Substitutions in a minibinder against muconolactone Delta-isomerase

The surface that this binder covers on muconolactone Delta-isomerase consists of an exposed strand, a neighbouring helix, and a short helical turn bearing tryptophans. The 86-residue binder pairs its second strand with the target's strand, lays its second helix across both strand and helix, and reaches the turn with a loop.

The target sequence is: MEFLVRTENLLPPDTPDETREQLRTGERERARQLREAGILKRLWRVPGRNATVGLYEADDPAALHDALASLPMWKWMDVSVETLATHPQEK

The starting binder is: SKAAARRELRRILLAQRSVDVALDKRPGSKRGRALLVRLMSIQRDIYEEETDESLPPVQVTFHSLRPGQKLPPLQQRIRRLVDEIV

Computed backbone of the complex, before any changes:
Amino acid sequence: MEFLVRTENLLPPDTPDETREQLRTGERERARQLREAGILKRLWRVPGRNATVGLYEADDPAALHDALASLPMWKWMDVSVETLATHPQEK
Amino acid sequence: SKAAARRELRRILLAQRSVDVALDKRPGSKRGRALLVRLMSIQRDIYEEETDESLPPVQVTFHSLRPGQKLPPLQQRIRRLVDEIV
């Protein structure tokens, strides 16, 4: 199943720089692992916002949740999730 | 019953078309996980069953639950219904 996931990162602006960089490094590494597993298909930044759009592929919503919850920034993310279906023109 | 709770959640999602819920995102939270999983499963079933492409999408947004946060009555009802299913 494919899911379109929009995130907004609400990490407090007063987070110490070293802590922020540690989180960003961990986020990049975990995202790389999700790509290698075939779960994270595409990832876009939204220019001018601390926001991301991601295309995820997972067997079910539980697998999607576990992938998202494994991201270091998870607890500071507001996420919107849409389940995608195959368009008739793609059949 | 679990089936009745699921039917009511489906009815709520269809009536609202856009729902915001507070999600417990602490590591290992079973209630937070259950809330996301059940709402997304019902959204999937709605999309697989819906043939009218003119209807707006059913969207769910998950915000981080804050300690002591007072939840709107609709969110409280959704959470109780999810607990009934699980």

Every structure and every change in binding here is computed, not measured. Each mutant is made from, and compared with, the best design so far, called the incumbent.

1. Q: Does the mutant with isoleucine in place of Phe62 hold on to the target more tightly? A: Seemingly not; its predicted grip loosens. Phe62, on the binder's second strand, rests against target Val79 and shares a backbone hydrogen bond with it. Isoleucine only grazes that strand and the bond is lost, perhaps because a side chain branched so near the backbone shifts the pairing. New hydrogen bonds from binder Gln59 to target Glu82, and from binder Ser64 to the backbone of target Met77, do not compensate.

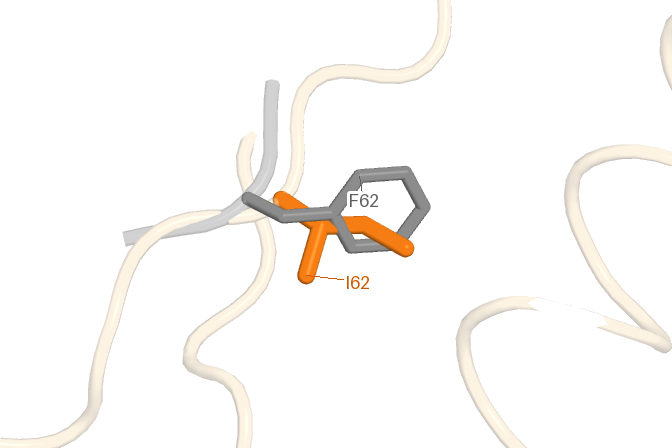
Isoleucine in place of Phe62, with the old binder laid onto the new pose; close-ups show the old side chain in gray, the new in orange, and target residues, where drawn, in blue. In every panel, a dashed line is a polar contact in that particular model; the text counts only contacts that most of the models share.

2. Q: Is tryptophan in place of Lys25 a help, a hindrance, or neither for binding? A: A hindrance, by prediction. From the binder's loop, lysine lies against target Trp74 and Lys75 and hydrogen-bonds to the backbone of Met77. Tryptophan reaches target His65, Leu68, Trp74, Val79 and Val81, and makes a backbone hydrogen bond to Trp74. However, the Met77 bond disappears and binder Leu23 leaves target Trp74, losses that may outweigh the wider packing.

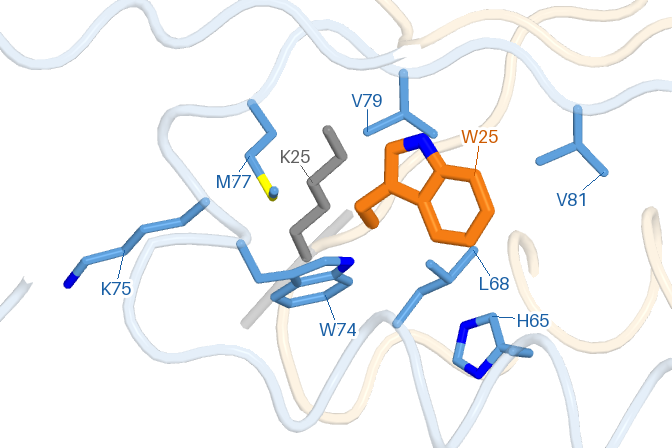
Tryptophan in place of Lys25, with target His65, Leu68, Trp74, Lys75, Met77, Val79 and Val81.

3. Q: Does methionine in place of Lys25 leave the target bound more firmly than the incumbent does? A: No, less firmly in the model. Methionine keeps lysine's packing against target Trp74 and Lys75 and makes a backbone hydrogen bond to Trp74. It has no amino group to offer the backbone of target Met77, which suggests that lysine's polar tip matters as well as its greasy stem.

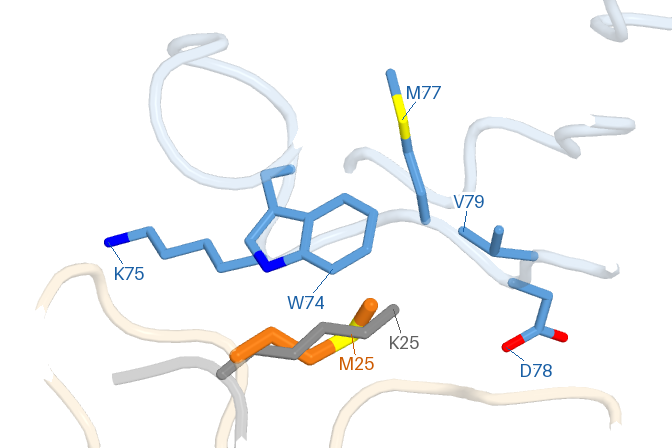
Methionine in place of Lys25, with target Trp74, Lys75, Met77, Asp78 and Val79.

4. Q: Is complex formation favoured or disfavoured by leucine in place of Arg33? A: Strongly disfavoured, as computed. Arg33, on the binder's second helix, lies along target His65 and forms a salt bridge with Asp66. Leucine is shorter, branched and uncharged, and may be a poor substitute in either role. The mutant cannot be placed reliably on the target, so its own contacts are unknown.

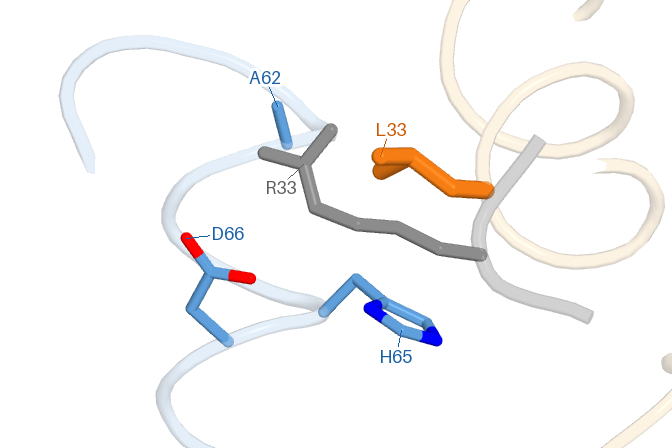
Leucine in place of Arg33, with target Ala62, His65 and Asp66.

5. Q: Does the mutant with glutamate in place of Arg33 hold on more tightly? A: Seemingly not; the modelled grip slackens. Glutamate still touches target His65, but it puts a negative charge close to target Asp66. An attraction has probably become a repulsion.

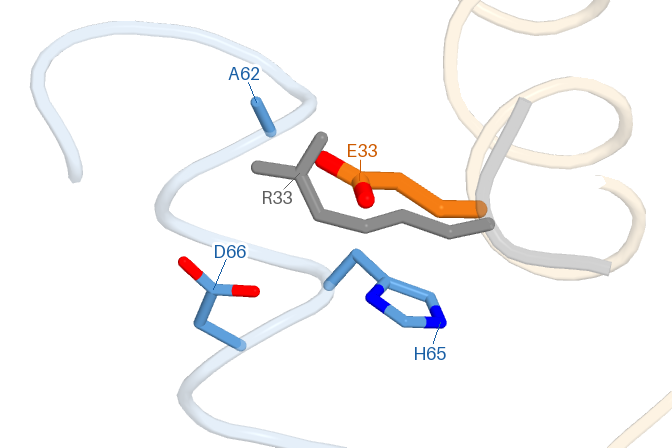
Glutamate in place of Arg33, with target Ala62, His65 and Asp66.

6. Q: What is your verdict on histidine in place of Arg33: help, hindrance, or neither? A: A predicted hindrance. The ring keeps the contact with target His65, but histidine is short and mostly neutral, and the salt bridge to target Asp66 goes. It appears to gain nothing in exchange.

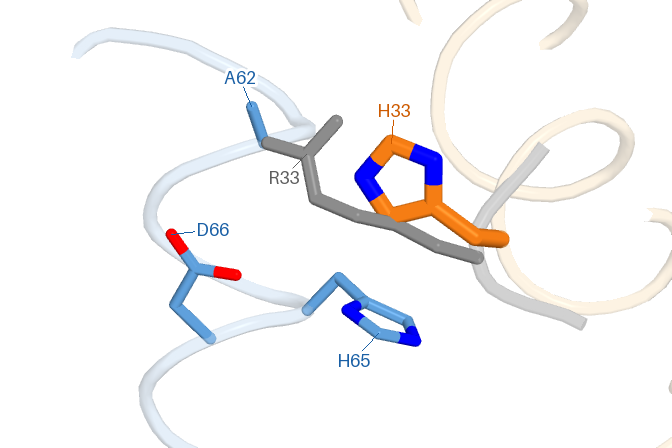
Histidine in place of Arg33, with target Ala62, His65 and Asp66.

7. Q: Would you expect tyrosine in place of Lys25 to leave the target more firmly bound? A: Less firmly is the prediction. No dependable arrangement of the complex emerges, so contacts cannot explain the result. A rigid ring may be unable to follow lysine's path past target Trp74 and Lys75 to the Met77 backbone.

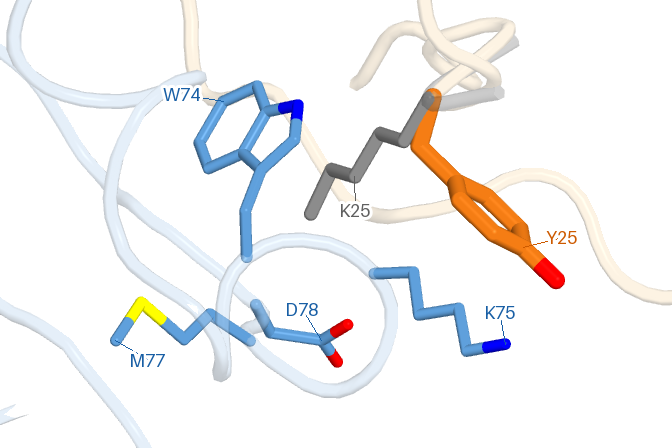
Tyrosine in place of Lys25, laid onto the earlier design's pose, with target Trp74, Lys75, Met77 and Asp78.

8. Q: Is complex formation favoured or disfavoured by alanine in place of Gln43, valine in place of Gln59 and proline in place of Ser64, all together? A: Strongly favoured in the model, and this mutant becomes the incumbent. On the binder's helix, Ala43 gives up glutamine's hydrogen bonds to target Val81 and Thr83 and makes no lasting contact. On the binder's strand, Val59 exchanges a hydrogen bond to target Ser80 for packing against Glu82, while Pro64 exchanges one to the backbone of target Lys75 for packing across Lys75, Trp76, Met77 and Asp78. Binder Tyr47 also gains contact with target Leu84, and binder Pro57 with target Glu82. Valine suits strands, proline restrains the backbone, and exposed hydrogen bonds must compete with water. Any of these could contribute, but no single substitution can take the credit.

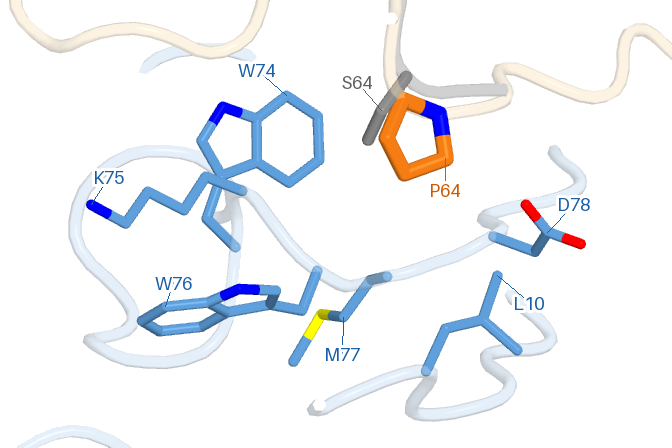
Proline in place of Ser64, with target Leu10, Trp74, Lys75, Trp76, Met77 and Asp78.

9. Q: Does threonine in place of Val37 give a tighter hold? A: Seemingly not; the computed hold is looser. Either residue, from the binder's second helix, sits against target Ala62, but threonine swaps a methyl for a hydroxyl, which probably suits that nonpolar neighbour less. Farther along the helix, binder Tyr47 also loses touch with target Leu84.

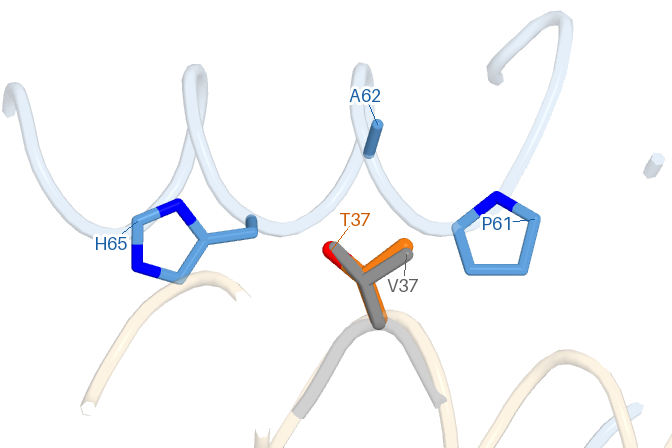
Threonine in place of Val37, with target Pro61, Ala62 and His65.

10. Q: Help, hindrance, or neither: how do you judge tyrosine in place of His63? A: A large hindrance to predicted binding. In the incumbent, His63 on the binder's strand both touches target Asp78 and hydrogen-bonds to it. Tyrosine merely brushes target Met77 and Asp78. Its hydroxyl can donate a hydrogen bond too, but presumably lies too far out to meet this carboxylate.

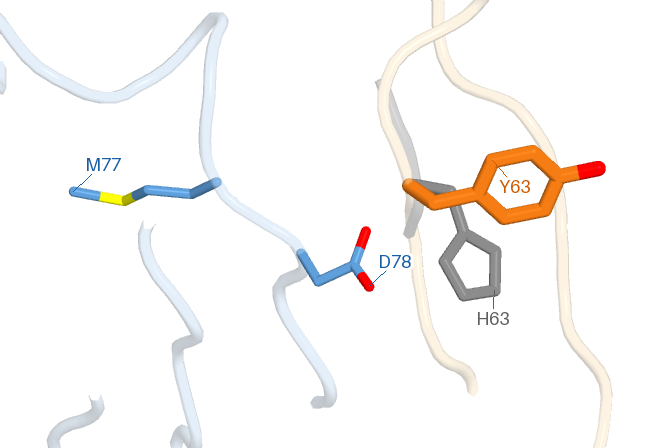
Tyrosine in place of His63, with target Met77 and Asp78.

11. Q: Is the target bound more firmly with tyrosine in place of Met40, methionine in place of Val58 and leucine in place of Thr61? A: No, far less firmly, by prediction. Met40 on the binder's helix fits against target Pro61 and Val81. On the binder's strand, Val58 hardly meets the target, while Thr61 rests on target Ser80. The mutant finds no trustworthy placement. Crowding by tyrosine where flexible methionine fits is plausible, but the substitutions cannot be separated.

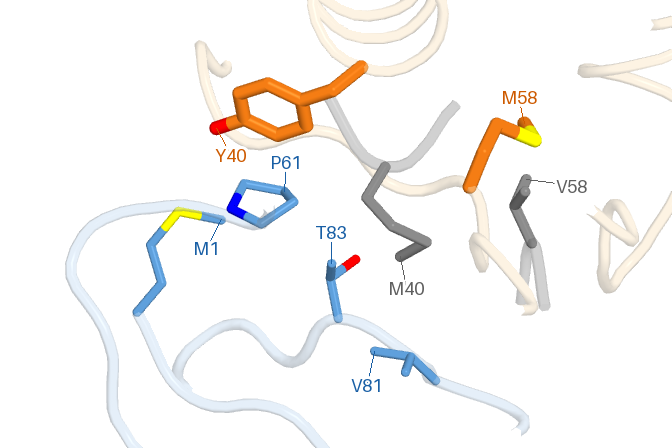
Tyrosine in place of Met40 and methionine in place of Val58, with target Met1, Pro61, Val81 and Thr83.

12. Q: Does glycine in place of Arg33 favour or disfavour the complex? A: It is predicted to disfavour it greatly. Without a side chain, nothing here can cover target His65 or pair with Asp66, and glycine also tends to destabilize helices. Both explanations are inferences, since the mutant's position on the target is uncertain.

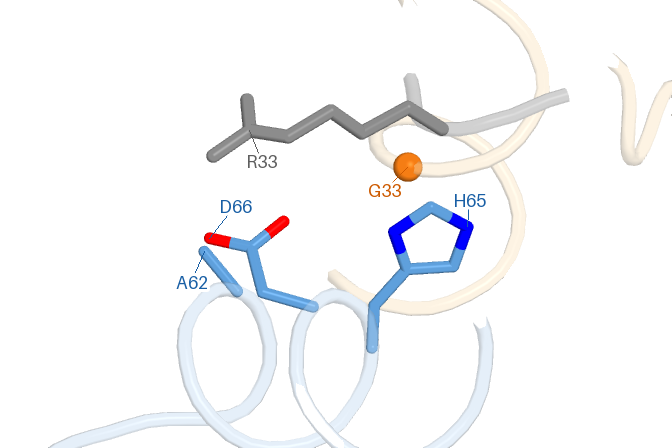
Glycine in place of Arg33, with target Ala62, His65 and Asp66.

13. Q: Does the mutant with tyrosine in place of Ser41, phenylalanine in place of Tyr47 and tyrosine in place of Phe62 hold on more tightly? A: Seemingly not; its predicted grip is far looser. On the binder's helix, Ser41 skims target Pro61, while Tyr47 lies over target Thr83, Leu84 and Ala85 and hydrogen-bonds to the Ala85 backbone. Neither replacement keeps a stable contact. On the binder's strand, Tyr62 loses the backbone bond to target Val79 and most of the contact with Val81. Binder Pro57 also parts from target Glu82, and binder Pro64 from target Lys75. The losses are widespread and cannot be assigned to one substitution.

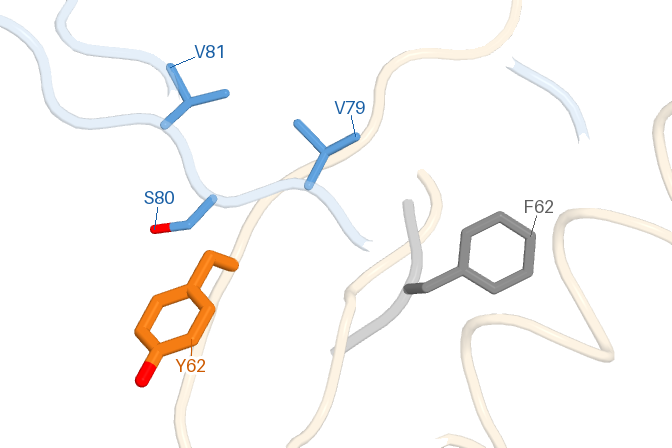
Tyrosine in place of Phe62, with the old binder laid onto the new pose, beside target Val79, Ser80 and Val81.

14. Q: What is your verdict on alanine in place of Tyr47: help, hindrance, or neither? A: A help, as modelled, and the mutant becomes the incumbent. Alanine keeps the contact with target Thr83 but gives up Leu84 and Ala85, hydrogen bond included. The contacts therefore do not explain the gain. Alanine's strong preference for helices may steady this part of the binder.

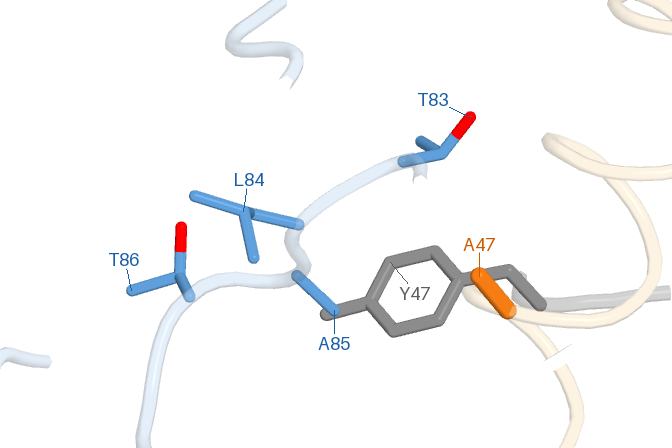
Alanine in place of Tyr47, with target Thr83, Leu84, Ala85 and Thr86.

15. Q: Do aspartate in place of Lys25, phenylalanine in place of Met40 and tyrosine in place of Glu48 leave the target more firmly bound? A: No, the computed binding is far weaker, and no credible pose emerges. Aspartate cannot supply lysine's hydrogen bond to the backbone of target Met77, and phenylalanine may fit poorly against target Pro61 and Val81. Glu48, on the binder's helix, has no regular target contact to lose. Which substitution does the harm is unresolved.

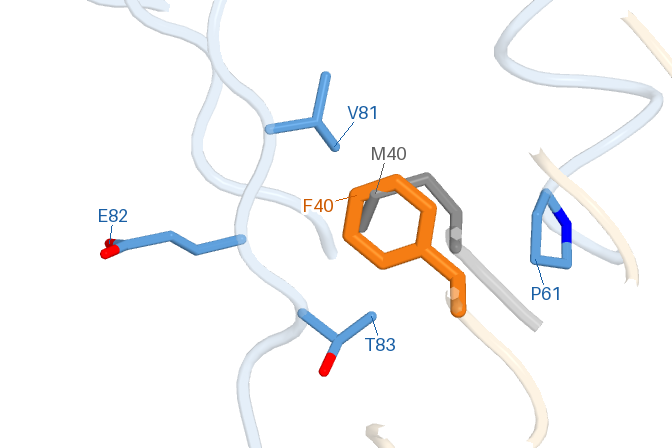
Phenylalanine in place of Met40, with target Pro61, Val81, Glu82 and Thr83.

16. Q: Is complex formation favoured or disfavoured by phenylalanine in place of Leu36? A: Favoured, by prediction, and this mutant takes over as incumbent. From the binder's second helix, leucine reaches only target His65. Phenylalanine keeps that contact and adds target Leu64, Leu68, Trp74 and Val81. The larger ring appears to fill a hydrophobic hollow between the target's helix and strand.

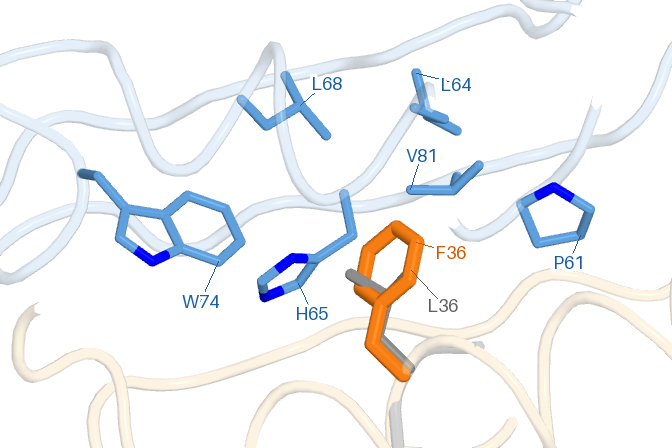
Phenylalanine in place of Leu36, with target Pro61, Leu64, His65, Leu68, Trp74 and Val81.

17. Q: Does the mutant with phenylalanine in place of Arg33 hold on more tightly? A: Seemingly not; its predicted grip stays similar, and the incumbent stands. The salt bridge to target Asp66 goes, and binder Phe36 loses target Val81, but the new ring covers target Ala62 as well as His65. Broader packing may offset the lost charge pair, at least with Phe36 a helical turn away in the binder.

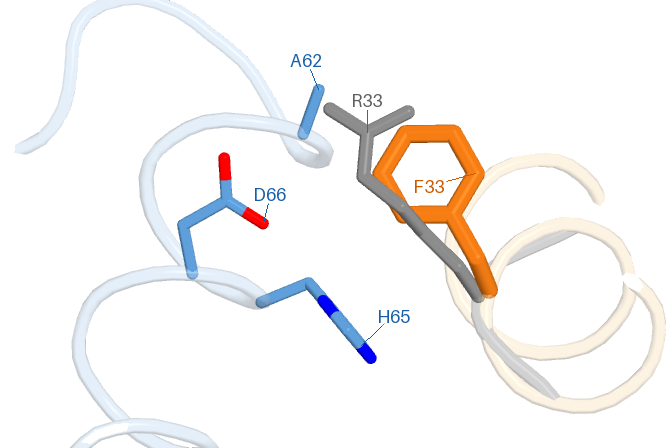
Phenylalanine in place of Arg33, with target Ala62, His65 and Asp66.

The best design overall is mutant 16, which is predicted to bind far better than the start and has a confidently modelled interface. It carries phenylalanine in place of Leu36, alanine in place of both Gln43 and Tyr47, valine in place of Gln59, and proline in place of Ser64.

Its sequence is: SKAAARRELRRILLAQRSVDVALDKRPGSKRGRALFVRLMSIARDIAEEETDESLPPVVVTFHPLRPGQKLPPLQQRIRRLVDEIV

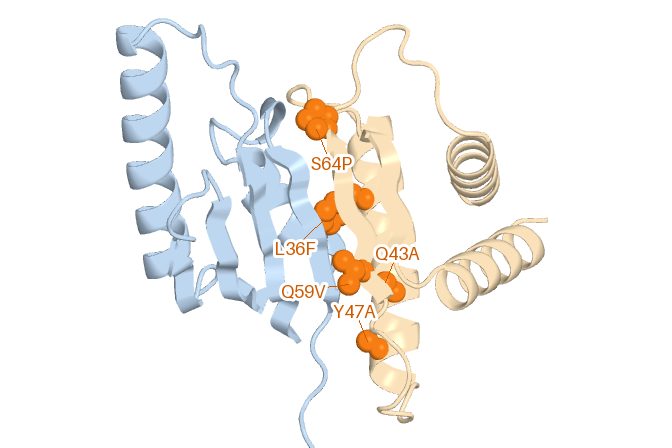
The whole final complex, with the target pale blue, the binder pale orange, and side chains that differ from the start as orange spheres.

What, then, does this target want from a binder? The predictions favour a paired strand, with binder Val60 and Phe62 making backbone hydrogen bonds to target Val81 and Val79. Beside them, binder Thr61 and His63 offer compact polar side chains to target Ser80 and Asp78. The binder's nonpolar Val59 and Pro64 are favoured as a set with Ala43.

On the binder's helix, the predictions favour an aromatic ring at position 36 for the hydrophobic hollow, nonpolar valine at 37 and small alanine at 47, with flexible methionine retained at 40. Position 33 does best with a large side chain that covers target His65 and adds something more, either arginine's salt bridge or, alongside binder Phe36, phenylalanine's wider packing. In the binder's loop, Lys25 both lies against target Trp74 and reaches the backbone of target Met77.

The binder substitutions that the predictions argue against are methionine or an aromatic residue at 25; glycine, leucine, histidine or glutamate at 33; threonine at 37; isoleucine at 62; and tyrosine at 63. Aromatic rings at 40 and tyrosine at 62 are also suspect, though they appear only alongside other substitutions.